Biochemist: A tryptophan on a strand of our target, an HNH endonuclease, meets several parts of a 73-residue minibinder, through both its side chain and its backbone.

The target sequence is: MALTKKQRAILREKFGGKCAYCGCELPDRWHADHAAPVIRRYTTHIDPVTRILRWTPTGESHYPERDNDGNMFPACPQCNLYKSSADVEGFRTMIERDFAAQINRSQALRAAQRFGQLHVTPEPIVFWFEKFEQLAAPTAQEQK

The binder starts as: MAEIIMSKEEEVLYVDDIKKIKEEENVDLIKIKQIDDDGDLLYTVIIDLSEEEWTVYVAPNGDSDEPPLGAKN

This is the structural model for those sequences.
């Protein structure tokens, strides 16, 4: 169900007007992402003549409790498309595994690394919303 | 898992093509990203091929009102 204009304006600013994931300034065309996906179940059927696969909604929704404002994150088109149906940890894992696979398969990327045009860090991916939340709670970082 | 991007324009999935992907890619899941005319995500469709009877799951974009690709009218 589509958000109202008022709801979208609030969502856009949730993490400082930036994509929840990559932290880029949100373009005019940005998307409301389910941080943890809402999943709807469909049954399949096959047209016996054309052999085309079709699907019909059952009405079941997995994780209906995820359909709430706390689970809505503003995302740029690139992050929204790449993340797709993953949850946050799944998206983090996807980025890390996909990057490692591309490095392993590409002579050009490995050469760029050797010649200092590409720097690869061993640190885990940290999304903008995680940095933003830490800025909103600085007292936790000052305790030893 | 194999990933496919399909446009809002009517593209269809033939069962034999799906079986070919399963065998050639050695996968039990196919993820289909349905995009609009601007290339933006509308729905993610996941086809679970691990059993003989296939199951489909759909994850809509949080602000999408369009029906998913392949849905019956």
């Amino acid at each position: 169900m589509a958000l109202t204009k008022k709801q979208r304006a609030i969502l856009r600013e949730k993490f400082g007007g930036k994509c929840a994931y990559c932290g880029c300034e949100l373009p005019d065309r940005w998307h409301a992402d389910h941080a943890a996906p809402v999943i709807r179940r469909y049954t399949t059927h096959i047209d016996p003549v054309t052999r085309i696969l079709r699907w019909t909604p059952t009405g079941e929704s997995h994780y209906p409790e995820r359909d709430n404002d706390g689970n809505m994150f503003p995302a740029c088109p690139q992050c929204n498309l790449y993340k797709s149906s993953a949850d946050v940890e799944g998206f983090r894992t996807m980025i890390e595994r996909d990057f490692a696979a591309q490095i392993n398969r590409s002579q050009a990327l490995r050469a760029a690394q050797r010649f200092g045009q590409l720097h690869v860090t061993p640190e885990p991916i940290v999304f903008w919303f995680e940095k933003f939340e830490q800025l909103a709670a600085p007292t936790a970082q000052e305790q030893k | 898992m194999a990933e496919i991007i399909m446009s809002k324009e009517e593209e269809v999935l033939y069962v034999d093509d799906i079986k070919k992907i399963k065998e050639e890619e050695n996968v039990d899941l196919i993820k289909i990203k349905q995009i609009d005319d601007d290339g933006d995500l509308l729905y993610t469709v996941i086809i679970d091929l691990s059993e003989e009877e296939w199951t489909v799951y759909v994850a809509p974009n949080g602000d999408s009102d369009e029906p998913p690709l392949g849905a019956k009218n």

Structural biologist: Every structure and binding effect here is predicted, and none of these binders has been made or assayed. Each candidate is compared with the parent sequence, the best design so far. Residues belong to the binder unless I call them the target's.

Biochemist: What happens with Y14S+G70I+A71F?

Structural biologist: It is computed to be strongly unfavorable, with no reliable placement on the target. In the parent sequence, Y14 rests against target I52, and G70 makes a backbone hydrogen bond with that tryptophan, target W55. Replacing the flexible glycine may disturb this pairing, but no mutation is isolated.

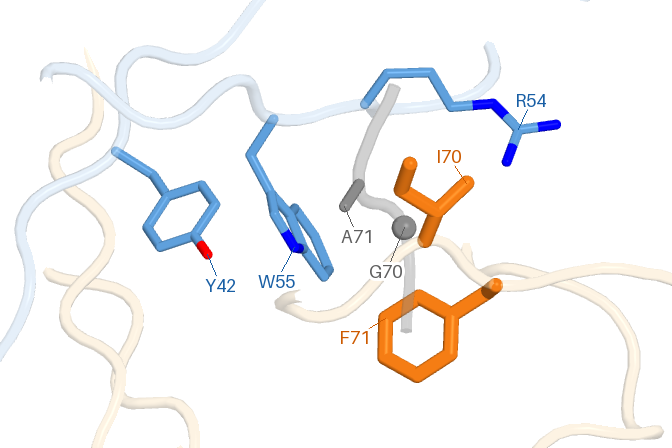
A71F+G70I overlaid on the parent pose near target Y42, R54 and W55, with old side chains gray, new ones orange and target residues blue. These views use one predicted model apiece and draw its polar contacts as dashes; the description keeps to bonds found in a majority of the models.

Biochemist: And D40S+L41D+V58R?

Structural biologist: That candidate is far less likely to bind, by the model, and its position is uncertain. It removes the carboxylate that pairs with target R29, and puts charges where L41 meets target L81 and V58 meets target Y42. Burying those charges could be costly.

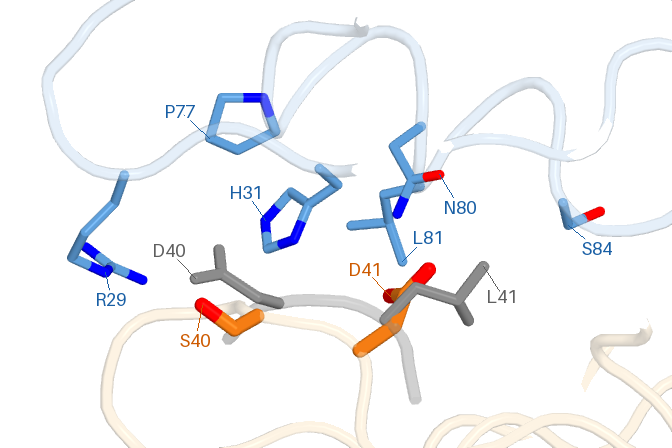
D40S+L41D overlaid on the parent pose near target R29, H31 and L81.

Biochemist: What about W54Y+V58D+G62E?

Structural biologist: It is predicted to impair binding severely, and no dependable complex emerges. V58 pairs its backbone with target R40 and lies against target Y42. Aspartate, charged and a poor strand former, may suit neither role.

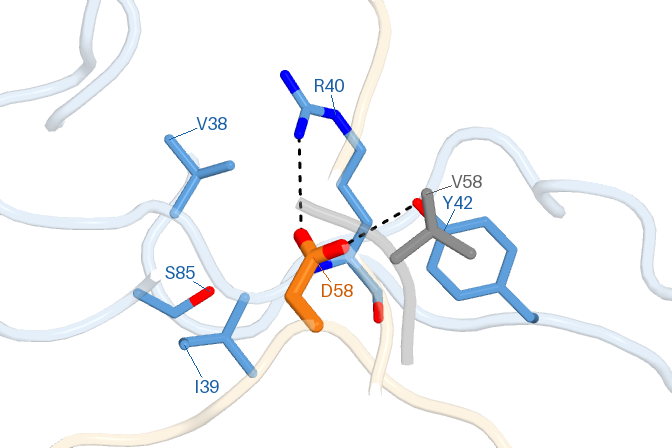
V58D beside target R40 and Y42.

Biochemist: How does W54P+P60I+G62L fare?

Structural biologist: It is computed to be favorable and becomes the parent sequence. P60 and G62 offer only backbone hydrogen bonds. In their place, I60 nestles against target H34, V38 and R40, while L62 reaches target L3, A32, D33, H34 and M72. Their backbones now pair with target V38 and L3, respectively. This added burial plausibly outweighs losing the contact between W54 and target L53.

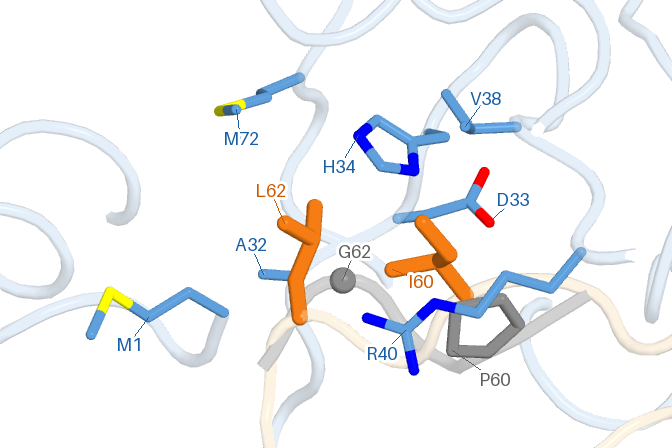
G62L+P60I among target A32, H34, V38 and M72.

Biochemist: From there, what does L41I+V56L+L69I do?

Structural biologist: By the model, binding becomes much less likely, with no trustworthy arrangement to inspect. L41 ordinarily touches target L81, while V56 and L69 touch target W55. All three stay hydrophobic, so shape may be the problem.

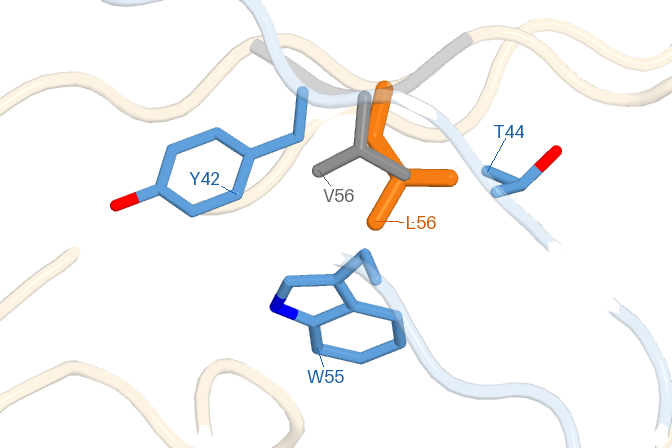
V56L beside target Y42, T44 and W55.

Biochemist: And E53K+I60V+L69I?

Structural biologist: This is predicted to improve binding, and all three mutations carry forward. K53 gains a hydrogen bond to target T43, where E53 has no steady partner. V60 keeps the isoleucine's contacts, while I69 loosens its hold on target W55. The new bond may explain the gain.

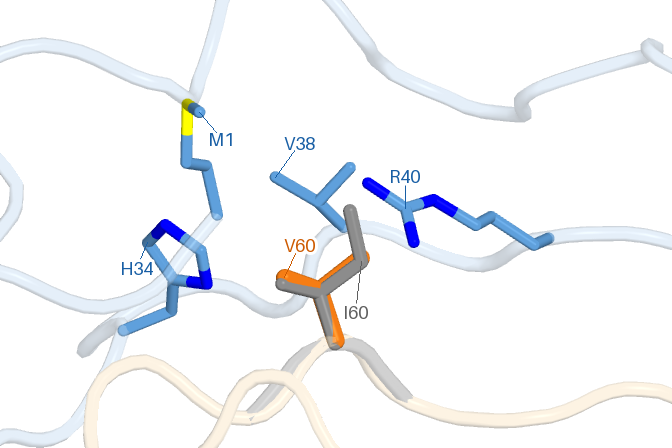
I60V beside target H34, V38 and R40.

Biochemist: What comes of Y14F+D16E+K33A+P54D?

Structural biologist: The set is computed to be highly unfavorable, leaving the binder without a convincing position. Alanine cannot reproduce the hydrogen bond from K33 to the backbone of target L81, and losing P54 may loosen a loop bonded to target T44.

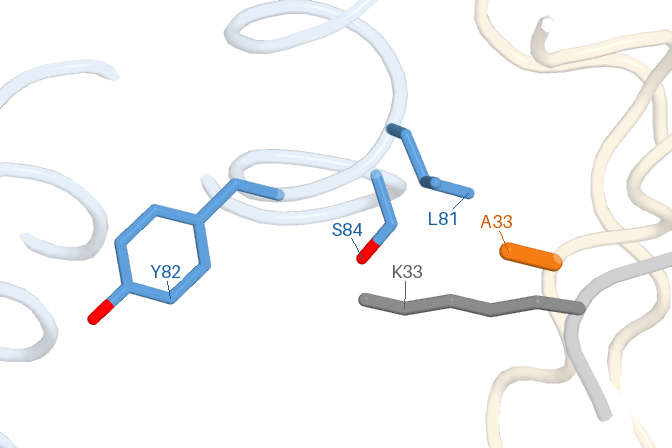
K33A overlaid on the parent pose near target L81, Y82 and S84.

Biochemist: How about V15Q+G39W+D40T+K53N?

Structural biologist: It is predicted to impair binding greatly. T40 reduces the salt bridge with target R29 to a hydrogen bond, and N53 loses target T43. Q15 adds a hydrogen bond to target R51, apparently too little compensation, and W39 only grazes target L81.

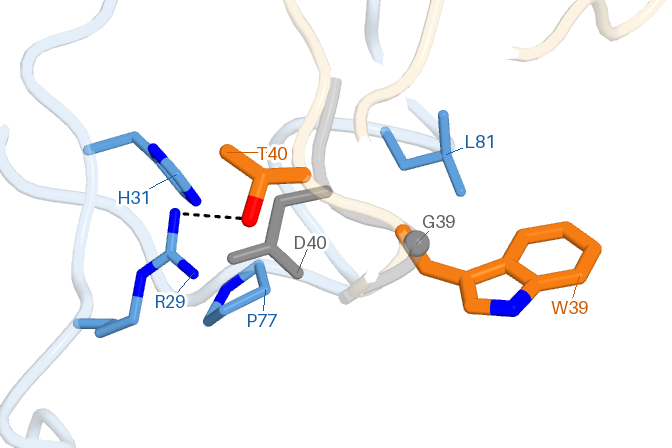
D40T+G39W near target R29, H31, P77 and L81.

Biochemist: And V56L+D63E+P68F+A71Y?

Structural biologist: The model makes this candidate far less likely to bind. L56 keeps its backbone bond to target Y42 but no longer packs against that residue, and L62 loses target L3. E63 preserves the aspartate's interactions, while neither new aromatic ring finds a firm contact.

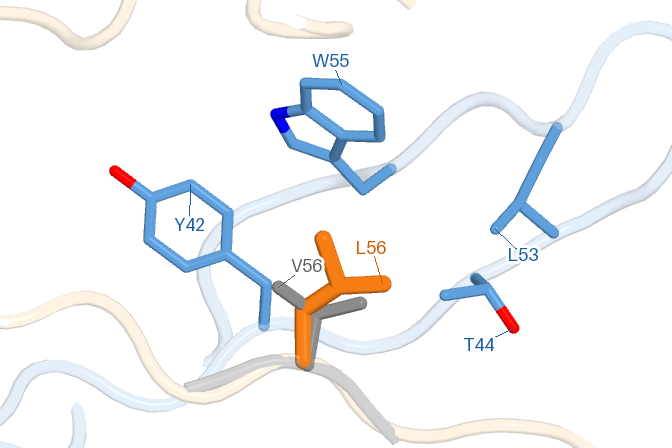
V56L among target Y42, T44, L53 and W55.

Biochemist: What is the effect of K33R+S64E+P68V?

Structural biologist: It is computed to be very unfavorable. R33 adds a hydrogen bond to the backbone of target Y82, and positions 64 and 68 remain peripheral. Elsewhere D40 loses its bond to target H31, but the contacts do not readily explain so large a decline.

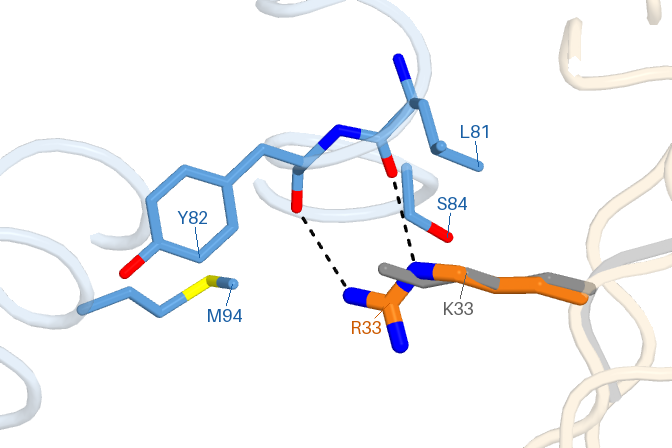
K33R beside target L81, Y82 and S84.

Biochemist: And D16E+T55S+V56I?

Structural biologist: Predicted binding is essentially unchanged, so the parent sequence stays. E16 retains the salt bridge with target R51, and S55 eases away from target R41. I56 keeps valine's packing against target Y42, T44 and W55, suggesting that branching close to the backbone suits this strand position.

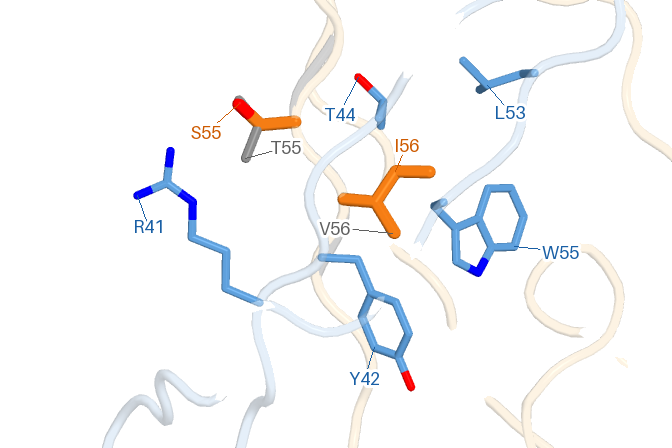
V56I+T55S near target R41, Y42, T44 and W55.

Biochemist: What about Y14S+V60I+A71V?

Structural biologist: It is computed to be roughly neutral and is not kept. S14 gives up the tyrosine's packing against target T50 and I52, I60 adds a backbone hydrogen bond to target H34, and V71 stays marginal. Losses and gains may cancel.

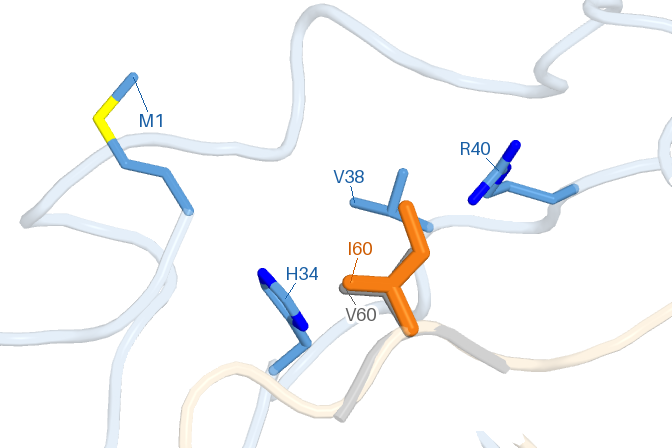
V60I beside target H34, V38 and R40.

Biochemist: How does T44E+L62S+P68W compare?

Structural biologist: It is predicted to impair binding sharply. S62 bonds to the backbone of target A32 but forfeits all of leucine's packing, a likely cost. E44 gains hydrogen bonds to target S84 and S85, yet K31 and K33 lose theirs nearby, and W68 finds no lasting partner.

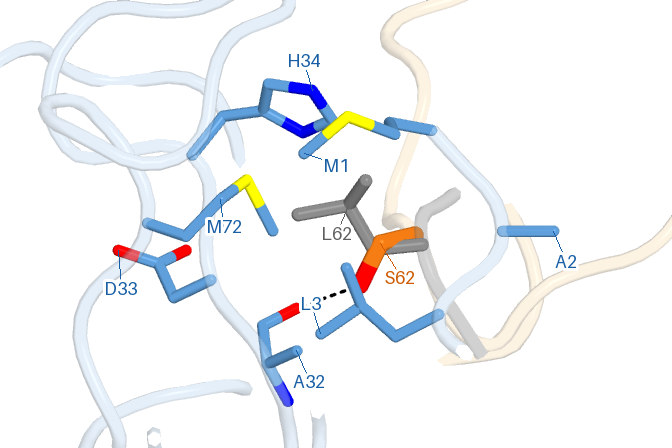
L62S among target L3, A32, H34 and M72.

Biochemist: And K19L+N61S+A71V+K72V?

Structural biologist: This candidate is more likely to bind, by the model, and becomes the parent sequence. L19 removes a positive charge near target R51. V71 now leans on target Y42, and V72 lies against target R54 while pairing its backbone with target W55. S61 remains at the fringe. Reduced repulsion and added packing could both contribute.

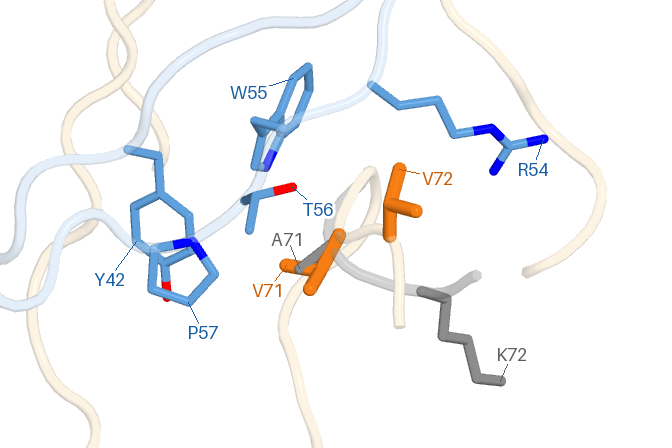
K72V+A71V near target Y42, R54 and W55.

Biochemist: What does P54A+V56L+V71L do?

Structural biologist: It is computed to be strongly unfavorable. A54 keeps the backbone bond to target T44, but both leucines lose the valines' packing against target Y42, with L71 shifting to target W55. V56L is a recurring suspect, though it never appears alone.

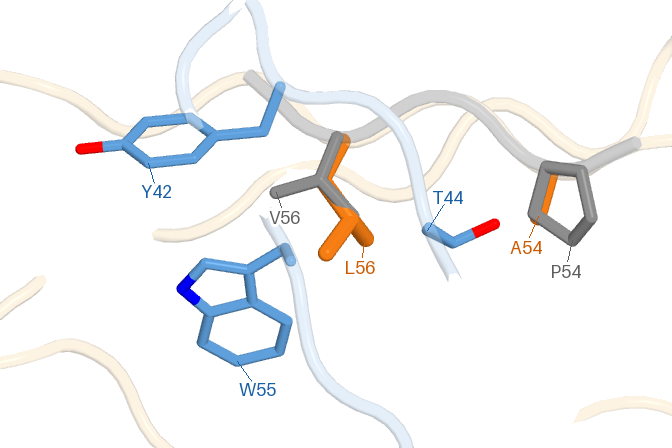
V56L+P54A near target Y42, T44 and W55.

Biochemist: And K33G+D38K+V56K+D63Y?

Structural biologist: Binding is far less likely, by the model, which cannot settle on a complex. D38 and D63 normally form salt bridges with target R29 and R8, respectively. Both acids disappear, and K56 would bring a charge to the aromatic patch of target Y42 and W55.

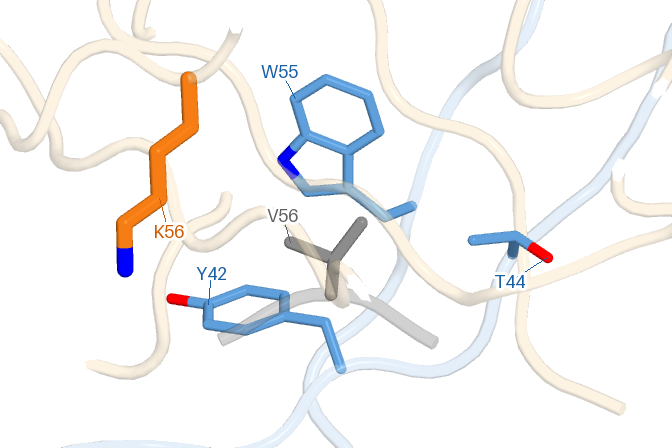
V56K overlaid on the parent pose near target Y42, T44 and W55.

Biochemist: How about D40F+L41V+G70W?

Structural biologist: These mutations are predicted to impair binding substantially. F40 still touches target R29 and H31, but without the salt bridge or hydrogen bond. V41 loses target S84, and W70 trades its backbone bond with target W55 for packing. Bulk seems a poor substitute for these polar links.

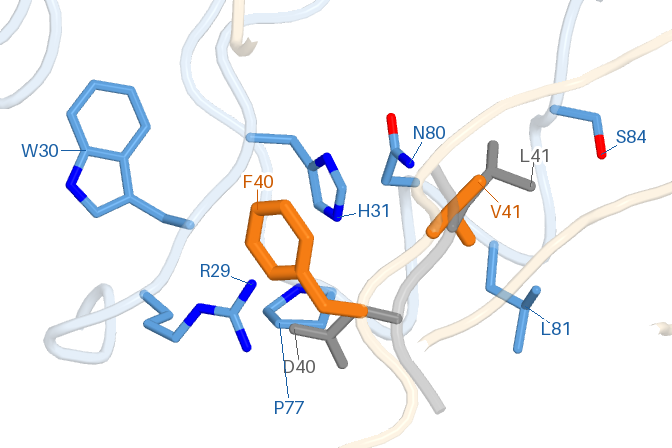
D40F+L41V near target R29, H31, L81 and S84.

Biochemist: What happens with K33S+T55A+V58T+L62A?

Structural biologist: The combination is computed to be highly unfavorable. T58 retains valine's contacts, but S33 loses target L81, A55 loses target R41, and A62 loses every steady contact of the leucine. The shorter side chains probably cannot reach.

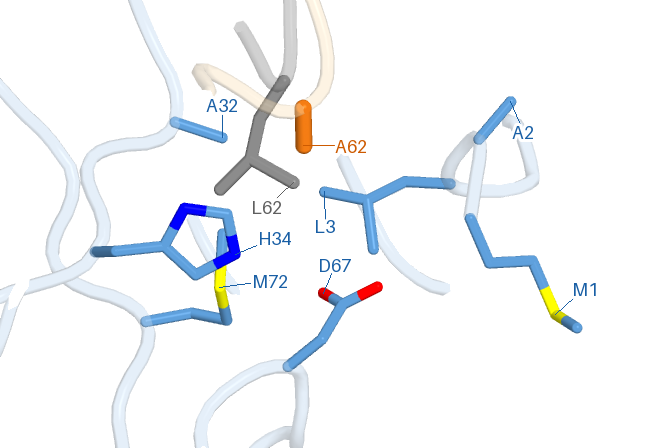
L62A among target L3, A32, H34 and M72.

Biochemist: And I18D+D63L+S64V?

Structural biologist: By the model, it is much less likely to bind, and no credible placement results. Leucine cannot replace the salt bridge from D63 to target R8 or its hydrogen bond to target H31. D18 might also destabilize the binder's helix.

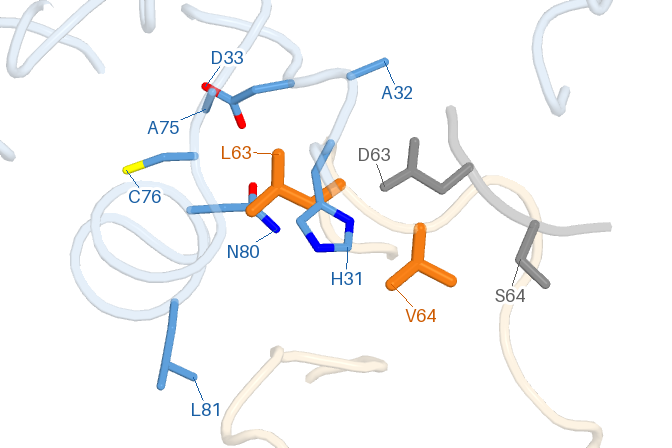
D63L+S64V overlaid on the parent pose near target H31, A32 and D33.

Biochemist: Which design comes out best overall?

Structural biologist: The one carrying K19L+E53K+W54P+P60V+N61S+G62L+L69I+A71V+K72V. By the model, it is far more likely to bind than the starting design, and its interface is confidently predicted.

Its sequence is: MAEIIMSKEEEVLYVDDILKIKEEENVDLIKIKQIDDDGDLLYTVIIDLSEEKPTVYVAVSLDSDEPPIGVVN

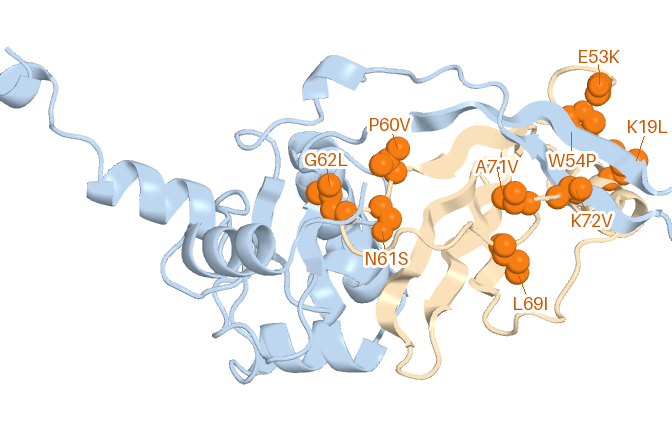
The final complex, with the target pale blue, the binder pale orange and side chains that differ from the start as orange spheres.

Biochemist: So what does this target want from a binder?

Structural biologist: The predictions favor backbone pairing along its strands: V56 and V58 with target Y42 and R40, L13 and V15 with target L53 and R51, and G70 and V72 with target W55. Around that framework they favor fitted hydrophobic side chains: valine or isoleucine at 56 and 60, leucine at 41 against target L81, and leucine at 62 reaching target L3 and M72. Acids at 16, 38, 40 and 63 complement the target's arginines, while lysines at 31, 33 and 53 supply hydrogen bonds.

Because the mutations come in groups, individual preferences remain inferences. Still, the predictions argue against leucine at 56, charges at 41, 56 or 58, a small residue at 62, bulk at 70, and removing the acids at 40 and 63.